Designing a minibinder for an MBL fold metallo-hydrolase

The target is an MBL fold metallo-hydrolase from Eubacteriales.

Target sequence: MKVEKKITGMFQENCYLVISDAATAVVVDPGDDAPLLVGRIKELGVELKAILITHTHYDHIGAVDALREAFQVKSYVPAGEQEMIADPLKNLSGLYADVAITAAADELVDGGQVLDFGDGLRFETLLVPGHSPYSICYYMPGSGCVFSGDTLFRQSVGRMDLYDGPATDLLNNIKEKLLTLPEKTVVYAGHGLNTTIGTEKNTNPFLTEDGLWML

Starting binder: QEELEKRIKLIEELKEMKIEFKKLLKKMKNASDEDKKFAKLMYLQAVYNLARDYGIGPEFVQGFLRKNQ

In silico complex, binder last:
């Protein structure tokens, strides 16, 4: 099993190609630069099995429809965000992007599910709201990694002011759903560098008493 | 030399952000506890993320904020 990171778009969003030893693959959050992503997948000679979406802000979905068309593959979108992925105002493209960005939602994903595409491409879904209303993290216990989207970053967390609910929900949900994973679990974040659950549990300023001392 | 320059720039930005945050808290004297908690959380997010963008750990920011409190 191999994970290849492709940085896409103006916001340097991390797209991940999860490649099995049997030349099958899953893509997570194909945010932009569709020709680059299509070209790389063809160059690898892999069979693309699915597109997984952690949340539907526009910088994570910009190449979804291009990949669906090029590889005849389904998009998996968090249940509850199917309206957002289709609405430029809700996915923020109508506010911050030069053009409206939308994508199709072929399959809906709830937290607490298993998505198994064969060849070890097996994901457990974790519902971790707070950056978006229905954000999903995709956990691979067999490979010791999790795709956190914009929920958990190295030494940071997602923006808490884009969510119509208590700002602390993100922090509480991270503690409950992510910090309880094995400490060696690699975090493949939606932006920036990789980290581990153990590193963030012990040192993340948003997840430690010392970091949040003034609250 | 480059590392020192980054720390000096960070300190300058942190000082400015602290001044603006103190002004905000004065305006919020009669705000709810939840609104004040939100403002503090957004301030912490801004300052920790700024340090991270400079490649500087959160302990430096914590030391700066506590020392000047």
């Amino acid at each position: 099993m191999k994970v290849e990171k492709k940085i896409t778009g103006m916001f340097q969003e991390n797209c991940y190609l999860v490649i099995s030893d049997a030349a099958t693959a899953v893509v997570v959050d194909p945010g932009d630069d569709a020709p680059l992503l299509v070209g790389r997948i063809k160059e690898l000679g892999v069979e693309l099995k699915a597109i997984l979406i952690t949340h539907t802000h526009y910088d994570h979905i910009g190449a979804v429809d291009a990949l669906r068309e090029a590889f005849q593959v389904k998009s998996y979108v968090p249940a509850g965000e199917q309206e957002m992925i289709a609405d430029p105002l809700k996915n923020l493209s109508g506010l911050y992007a030069d053009v409206a960005i939308t994508a199709a939602a072929d399959e809906l994903v709830d937290g607490g599910q298993v998505l198994d595409f064969g060849d070890g491409l097996r994901f457990e879904t974790l519902l971790v709201p707070g950056h978006s209303p229905y954000s999903i993290c995709y956990y691979m216990p067999g490979s010791g990694c999790v795709f956190s989207g914009d929920t958990l970053f190295r030494q940071s967390v997602g923006r808490m002011d884009l969510y119509d609910g208590p700002a602390t929900d993100l922090l509480n949900n991270i503690k409950e759903k992510l910090l309880t994973l094995p400490e060696k679990t690699v975090v493949y974040a939606g932006h920036g560098l990789n980290t581990t659950i153990g590193t963030e549990k012990n040192t993340n300023p948003f997840l430690t008493e010392d970091g949040l001392w003034m609250l | 030399q480059e590392e020192l320059e980054k720390r000096i720039k960070l300190i300058e930005e942190l000082k400015e952000m602290k001044i603006e945050f103190k002004k905000l808290l004065k305006k919020m004297k009669n705000a709810s506890d939840e609104d004040k908690k939100f403002a503090k959380l957004m301030y912490l997010q801004a300052v920790y993320n700024l340090a991270r963008d400079y490649g500087i750990g959160p302990e430096f920011v914590q030391g700066f904020l506590r020392k000047n409190q």

All structures and binding effects described here come from computer prediction rather than laboratory measurement.

1. Is the Y48K/N49Q/L65V variant predicted to gain or lose affinity for the target? Result: It loses a great deal, so the starting binder remains the current lead. There, Tyr48 rests on target Pro205 and Phe206 and hydrogen-bonds to the Gly211 backbone, Asn49 bonds to target Ser156, and Leu65 touches target Trp213. The variant has no reliable pose. Lysine may suit that nonpolar patch poorly, but no mutation is isolated.

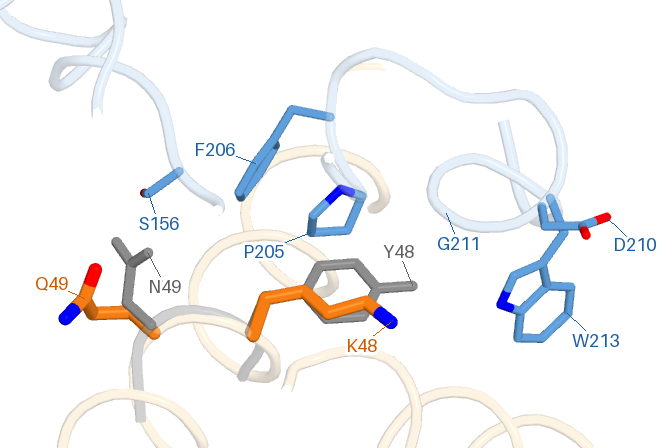
Y48K and N49Q laid onto the earlier pose near target Ser156, Pro205 and Phe206, with old side chains gray, new ones orange and target residues blue. Each close-up shows one of several predicted models, with close polar atoms joined by dashes; the discussion ignores those that don't recur across predictions.

2. Might the M17L/L44M/R66K variant be expected to bind more poorly? Result: Yes, poorer binding is expected, and it is dropped. Binder Met17 has no steady contact, but Leu44 meets target Leu212, Met214 and Leu215, and Arg66 bonds to the target's Asp210 backbone. With the new pose uncertain, the cause is unclear.

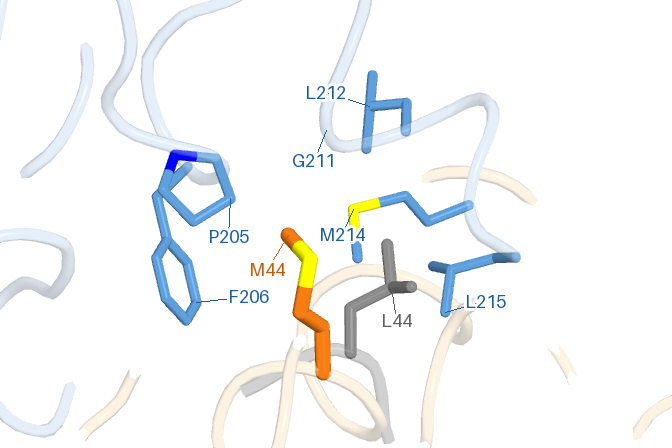
L44M near target Leu212, Met214 and Leu215.

3. Does the M42N/Q45W/R66F variant gain or lose predicted affinity compared with the current lead? Result: It loses heavily and is discarded. Binder Met42 lies against target Met160 and Asp161, while Gln45 bonds to the backbone of target Val157 and Gly158. No dependable pose emerges. Tryptophan may be too bulky for this loop, and phenylalanine cannot supply Arg66's hydrogen bond.

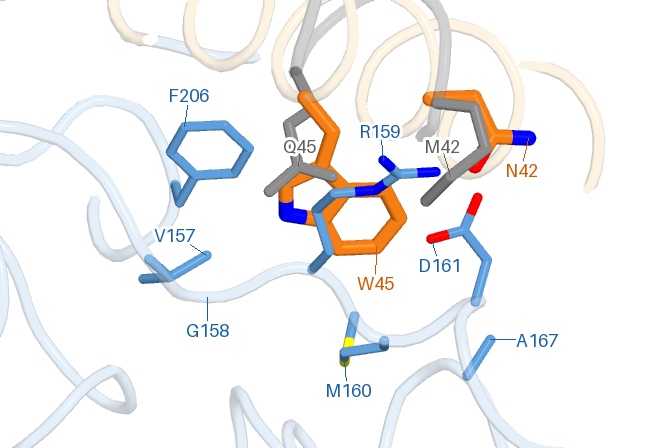
Q45W and M42N beside target Val157 through Asp161.

4. Is the Y43F/L44M/Y48V variant predicted to gain or lose affinity? Result: Neither; affinity is about unchanged, and the lead stays. Binder Phe43 still touches target Met214, Met44 moves toward target Pro205 and Phe206, and Val48 retains only Phe206. The binder shifts, and a new salt bridge from its Glu59 to target Arg154 may help offset the losses.

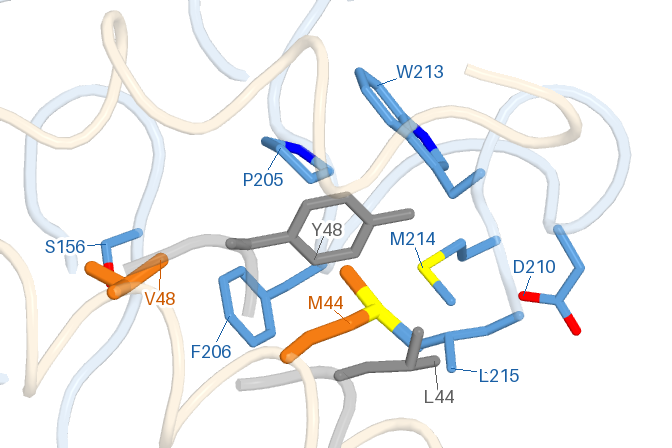
L44M and Y48V near target Pro205, Phe206 and Leu215.

5. Might the K40M variant be expected to bind more poorly? Result: Yes, much poorer binding is expected, and it is rejected. Lys40, on the binder's second helix, lies against target Met214 and Leu215. Methionine removes the charge, and no trustworthy pose remains. Those nonpolar contacts do not explain why this design needs lysine.

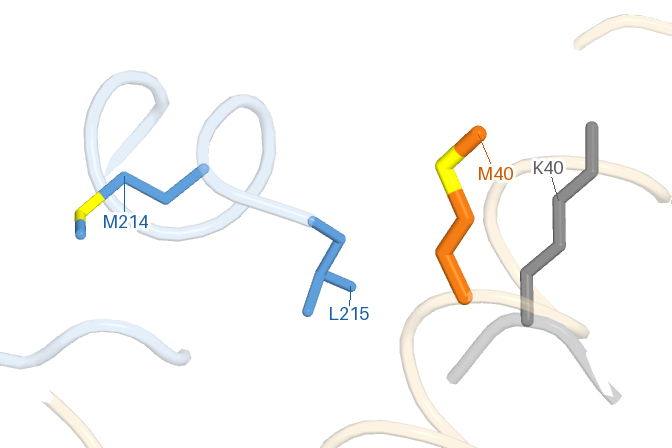
K40M beside target Met214 and Leu215.

6. How does the predicted affinity of the Q45N/G55F/Q62I variant compare with the current lead's? Result: It is higher, and this variant becomes the lead. As the pose shifts, the shorter Asn45 bonds to the backbone of target Gly158 and Met160 instead of Val157 and Gly158. Phe55, in a binder loop, reaches target Phe11 and Gln12, which glycine did not. Ile62 makes no steady contact, and Tyr48 loses its bond to target Gly211. A better loop fit and added aromatic packing are both plausible causes.

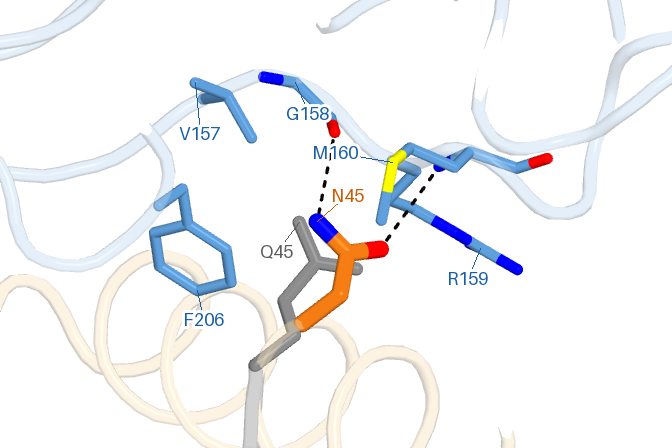
Q45N beside target Gly158, Met160 and Phe206.

7. Is the N45W/R52H/I62W variant predicted to gain or lose affinity? Result: It loses sharply and is set aside. The mutations remove Asn45's backbone-binding amide and shorten binder Arg52, which reaches target Phe153, Ser156 and His191. The pose is unresolved. Tryptophan at 45 again accompanies a large loss, though again alongside other mutations.

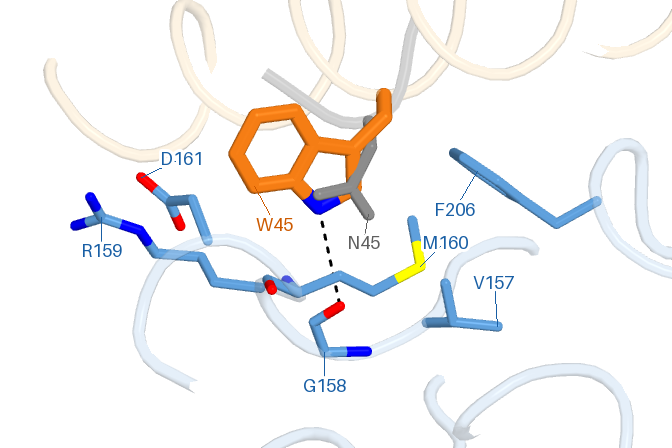
N45W beside target Val157 through Asp161.

8. Might the L41F/R52Y/E59F variant be expected to bind more poorly? Result: Yes, far poorer binding is expected, so the lead stands. Binder Leu41 sits among target Met160, Leu171 and Phe206, Arg52 bonds to target Ser156, and Glu59 pairs with target Arg154. The variant cannot be placed reliably; crowding or lost polar partners could be responsible.

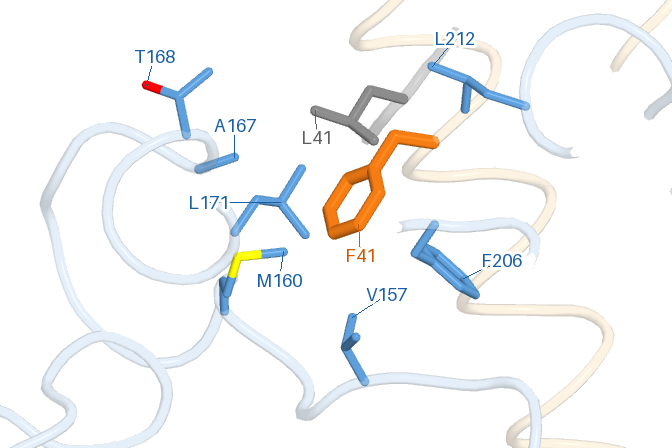
L41F among target Met160, Leu171 and Phe206.

9. Does the Y48F variant gain or lose predicted affinity compared with the current lead? Result: It gains, and Phe48 is carried forward. The ring stays on target Ser156 and Phe206 and trades Pro205 for Leu215, while binder Lys40 gains a bond to the target's Leu215 backbone. Tyr48 has no hydrogen bond to the target in the preceding lead, so removing its hydroxyl may avoid burying an unpartnered polar group.

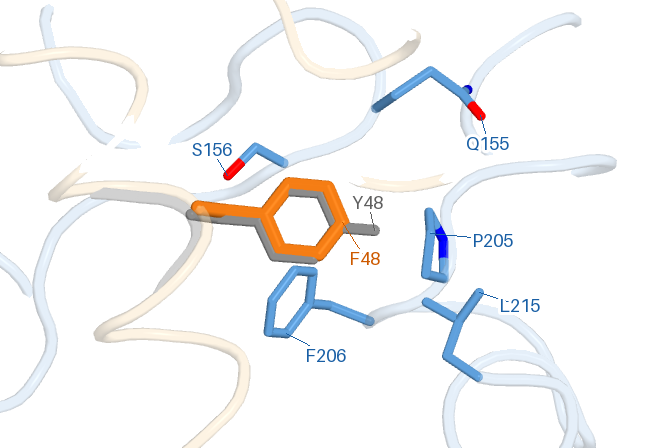
Y48F near target Ser156, Phe206 and Leu215.

10. Is the R66K variant predicted to gain or lose affinity? Result: Neither; it changes little, and Arg66 stays. On the binder's third helix, this arginine now only grazes target Met214 and Leu215, while lysine rests on Leu215. Either long, positive side chain seems adequate here.

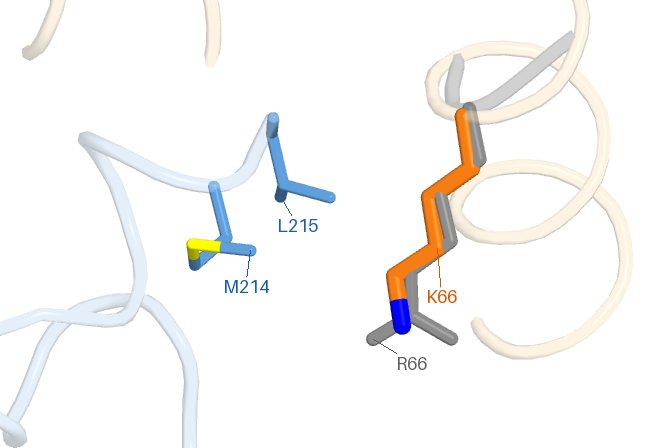
R66K beside target Met214 and Leu215.

11. Might the L41R/F48L/L65F variant be expected to bind more poorly? Result: Yes, a steep decline is expected, and it is dropped. Binder Arg41 gives up target Met160 and Phe206 and approaches the like-charged target Lys175. Leu48 loses target Leu215, while Phe65 adds target Met214. Repulsion and thinner central packing may both contribute.

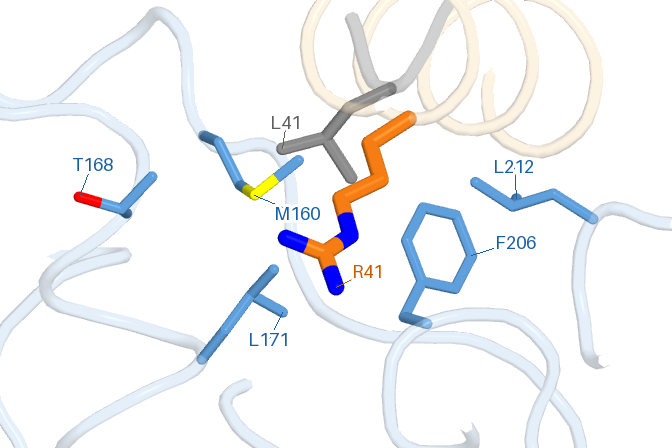
L41R near target Met160, Leu171 and Phe206.

12. How does the predicted affinity of the Q69R variant compare with the current lead's? Result: It is roughly conserved, and the lead stays. The binder's last residue switches its backbone partner from target Met214 to Trp213 and lies against both. Binder Lys40 meanwhile loses its bonds to the target backbone, so gains and losses may cancel.

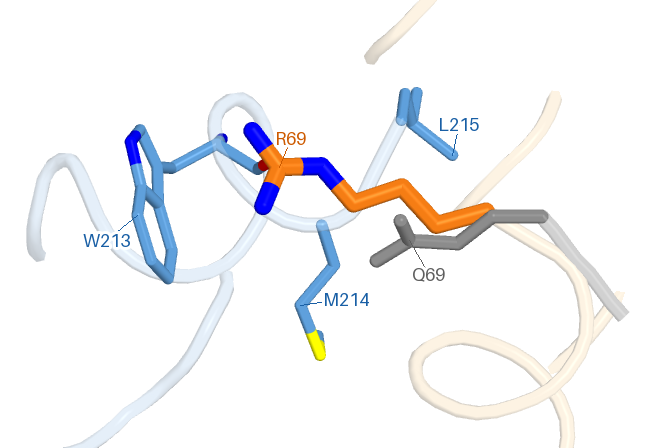
Q69R beside target Trp213 and Met214.

13. Is the K37F/N45G/Q69N variant predicted to gain or lose affinity? Result: It loses greatly and is discarded. Binder Phe37 adds target Leu212 to its Trp213 contact, but Asn69 loses the bond to target Met214, and Gly45 has no side chain to bond with target Gly158 and Met160. Glycine also tends to destabilize helices, making N45G the likeliest cause, though it is not tested alone.

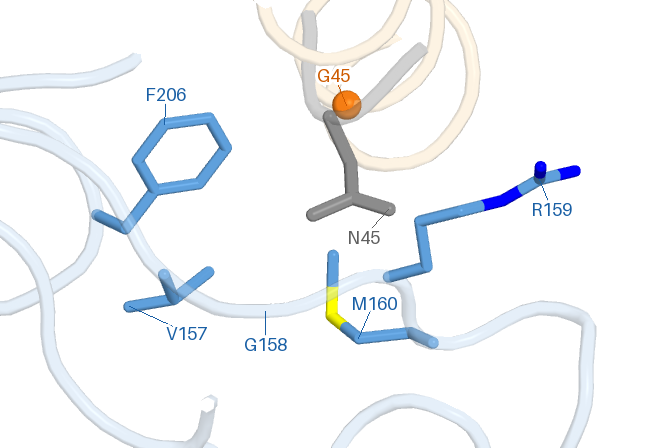
N45G beside target Gly158, Met160 and Phe206.

14. Might the L41F variant be expected to bind more poorly? Result: Yes, much poorer binding is expected, so Leu41 stays. Phenylalanine touches the same target residues: Met160, Leu171, Phe206 and Leu212. However, binder Met42 loses target Met160, and Asn45 and Asn49 lose bonds to the backbone of target Met160 and Val157, respectively. The larger ring probably pushes the helix away from this loop.

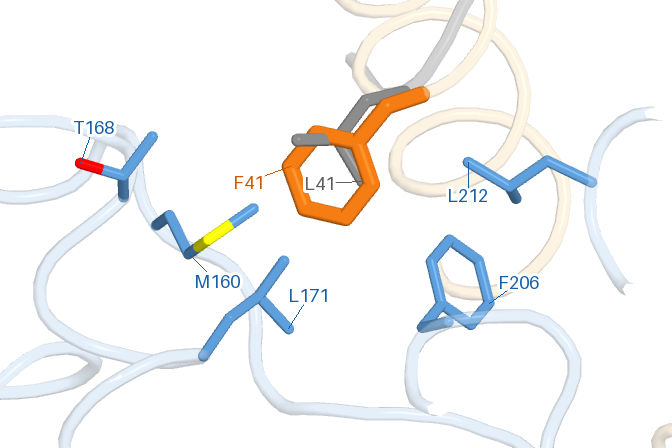
L41F among target Met160, Leu171, Phe206 and Leu212.

15. Does the L41R variant gain or lose predicted affinity compared with the current lead? Result: It loses and is rejected. Arginine keeps target Leu171 and Leu212 but abandons Met160 and Phe206, suggesting that a long, charged side chain fills this hydrophobic pocket poorly. The loss is smaller than in variant 11, so F48L, L65F or both probably add to the damage there.

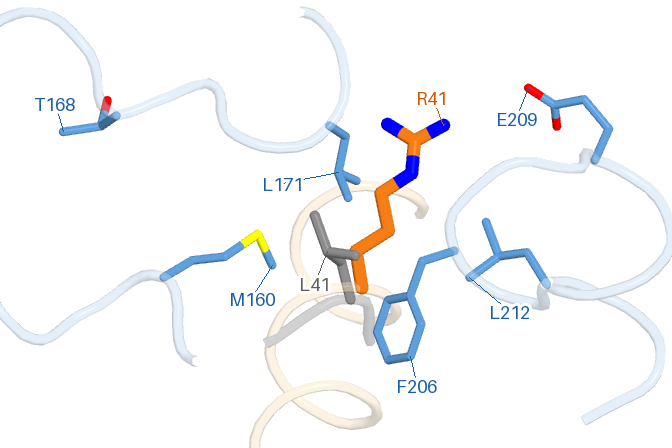
L41R near target Leu171, Phe206 and Leu212.

16. Is the N49T/G57E/Q69R variant predicted to gain or lose affinity? Result: It gains and becomes the current lead. Binder Thr49 stays against target Arg159 but lacks asparagine's bond to the Val157 backbone. Position 57 makes no steady contact before or after, and Arg69 bonds to the target's Trp213 backbone. Q69R alone changes little, which points to the other mutations or the combination; the contacts offer no clear explanation.

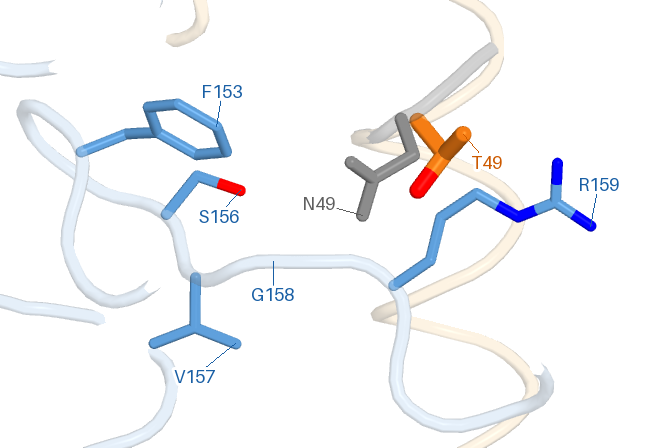
N49T near target Val157 and Arg159.

17. Might the I19K/K40M/L44M variant be expected to bind more poorly? Result: No; binding should be similar, and the lead stays. Binder position 19 remains off the interface. Met40 moves from target Leu212 and Leu215 to Trp213, while Met44 keeps target Phe206 and trades Gly211 and Leu215 for Leu212. Unlike in variant 5, K40M is tolerated, so its effect apparently depends on the surrounding design.

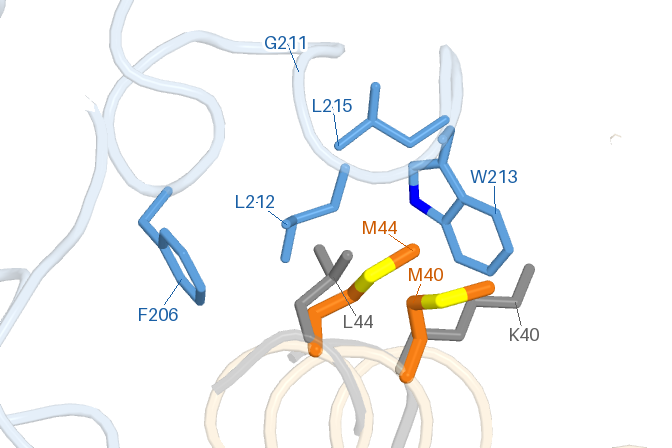
L44M and K40M near target Phe206, Leu212 and Trp213.

18. How does the predicted affinity of the K37T/F48Y/E57R variant compare with the current lead's? Result: It is far lower, and the variant is dropped. Binder Thr37 loses target Leu212, and Arg57 has no steady contact. Tyr48 adds target Leu215, but binder Phe21, Lys40 and Tyr43 all lose it. The restored hydroxyl may hurt, consistent with variant 9, though the other mutations could share the blame.

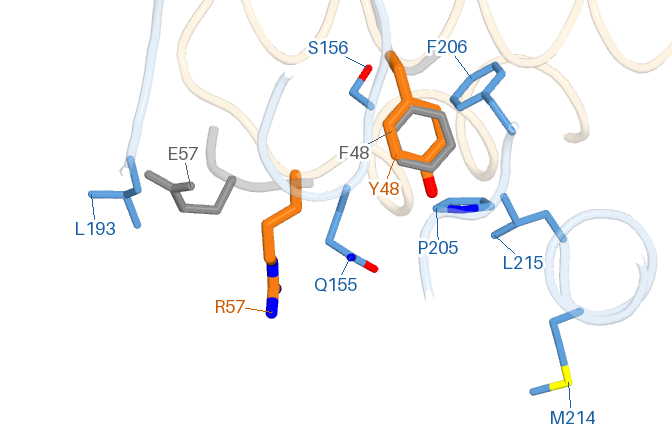
F48Y and E57R with target Gln155, Ser156, Pro205 and Phe206.

The best design is variant 16, carrying Q45N, Y48F, N49T, G55F, G57E, Q62I and Q69R. It is predicted to bind far better than the starting binder, with a confidently modelled interface.

Final binder: QEELEKRIKLIEELKEMKIEFKKLLKKMKNASDEDKKFAKLMYLNAVFTLARDYFIEPEFVIGFLRKNR

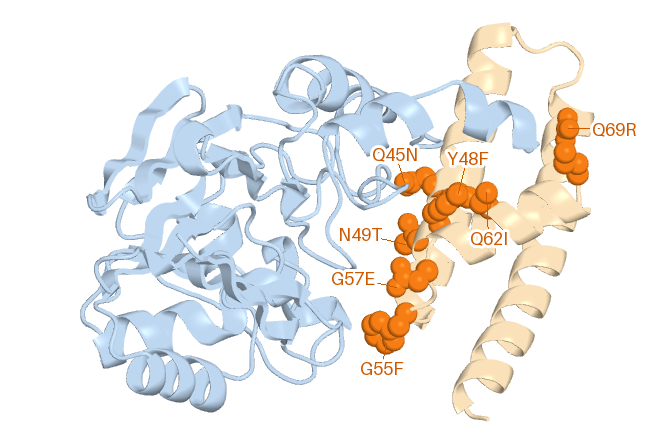
The final complex, with the target pale blue, the binder pale orange and side chains that differ from the start as orange spheres.

The predictions favor an interface centered on the binder's second helix. Single mutations give the firmest guidance: leucine at 41, against target Leu171 and Leu212, is preferred to bulky phenylalanine or charged arginine, and phenylalanine at 48, on target Phe206, is preferred to tyrosine. Combined mutations suggest a small amide at 45 to bond with the backbone of target Gly158 and Met160, with tryptophan and glycine best avoided.

Around this core, the favored design places Phe55 on target Phe11 and Gln12, bonds Arg52 to target Ser156, and pairs Glu59 with target Arg154, though none is tested alone. Binder position 44 can accept leucine or methionine, 66 arginine or lysine, and 69 glutamine or arginine, while replacing Lys40 calls for caution. Overall, the modelled target favors snug nonpolar packing that leaves the hydrogen bonds to its loop backbone intact.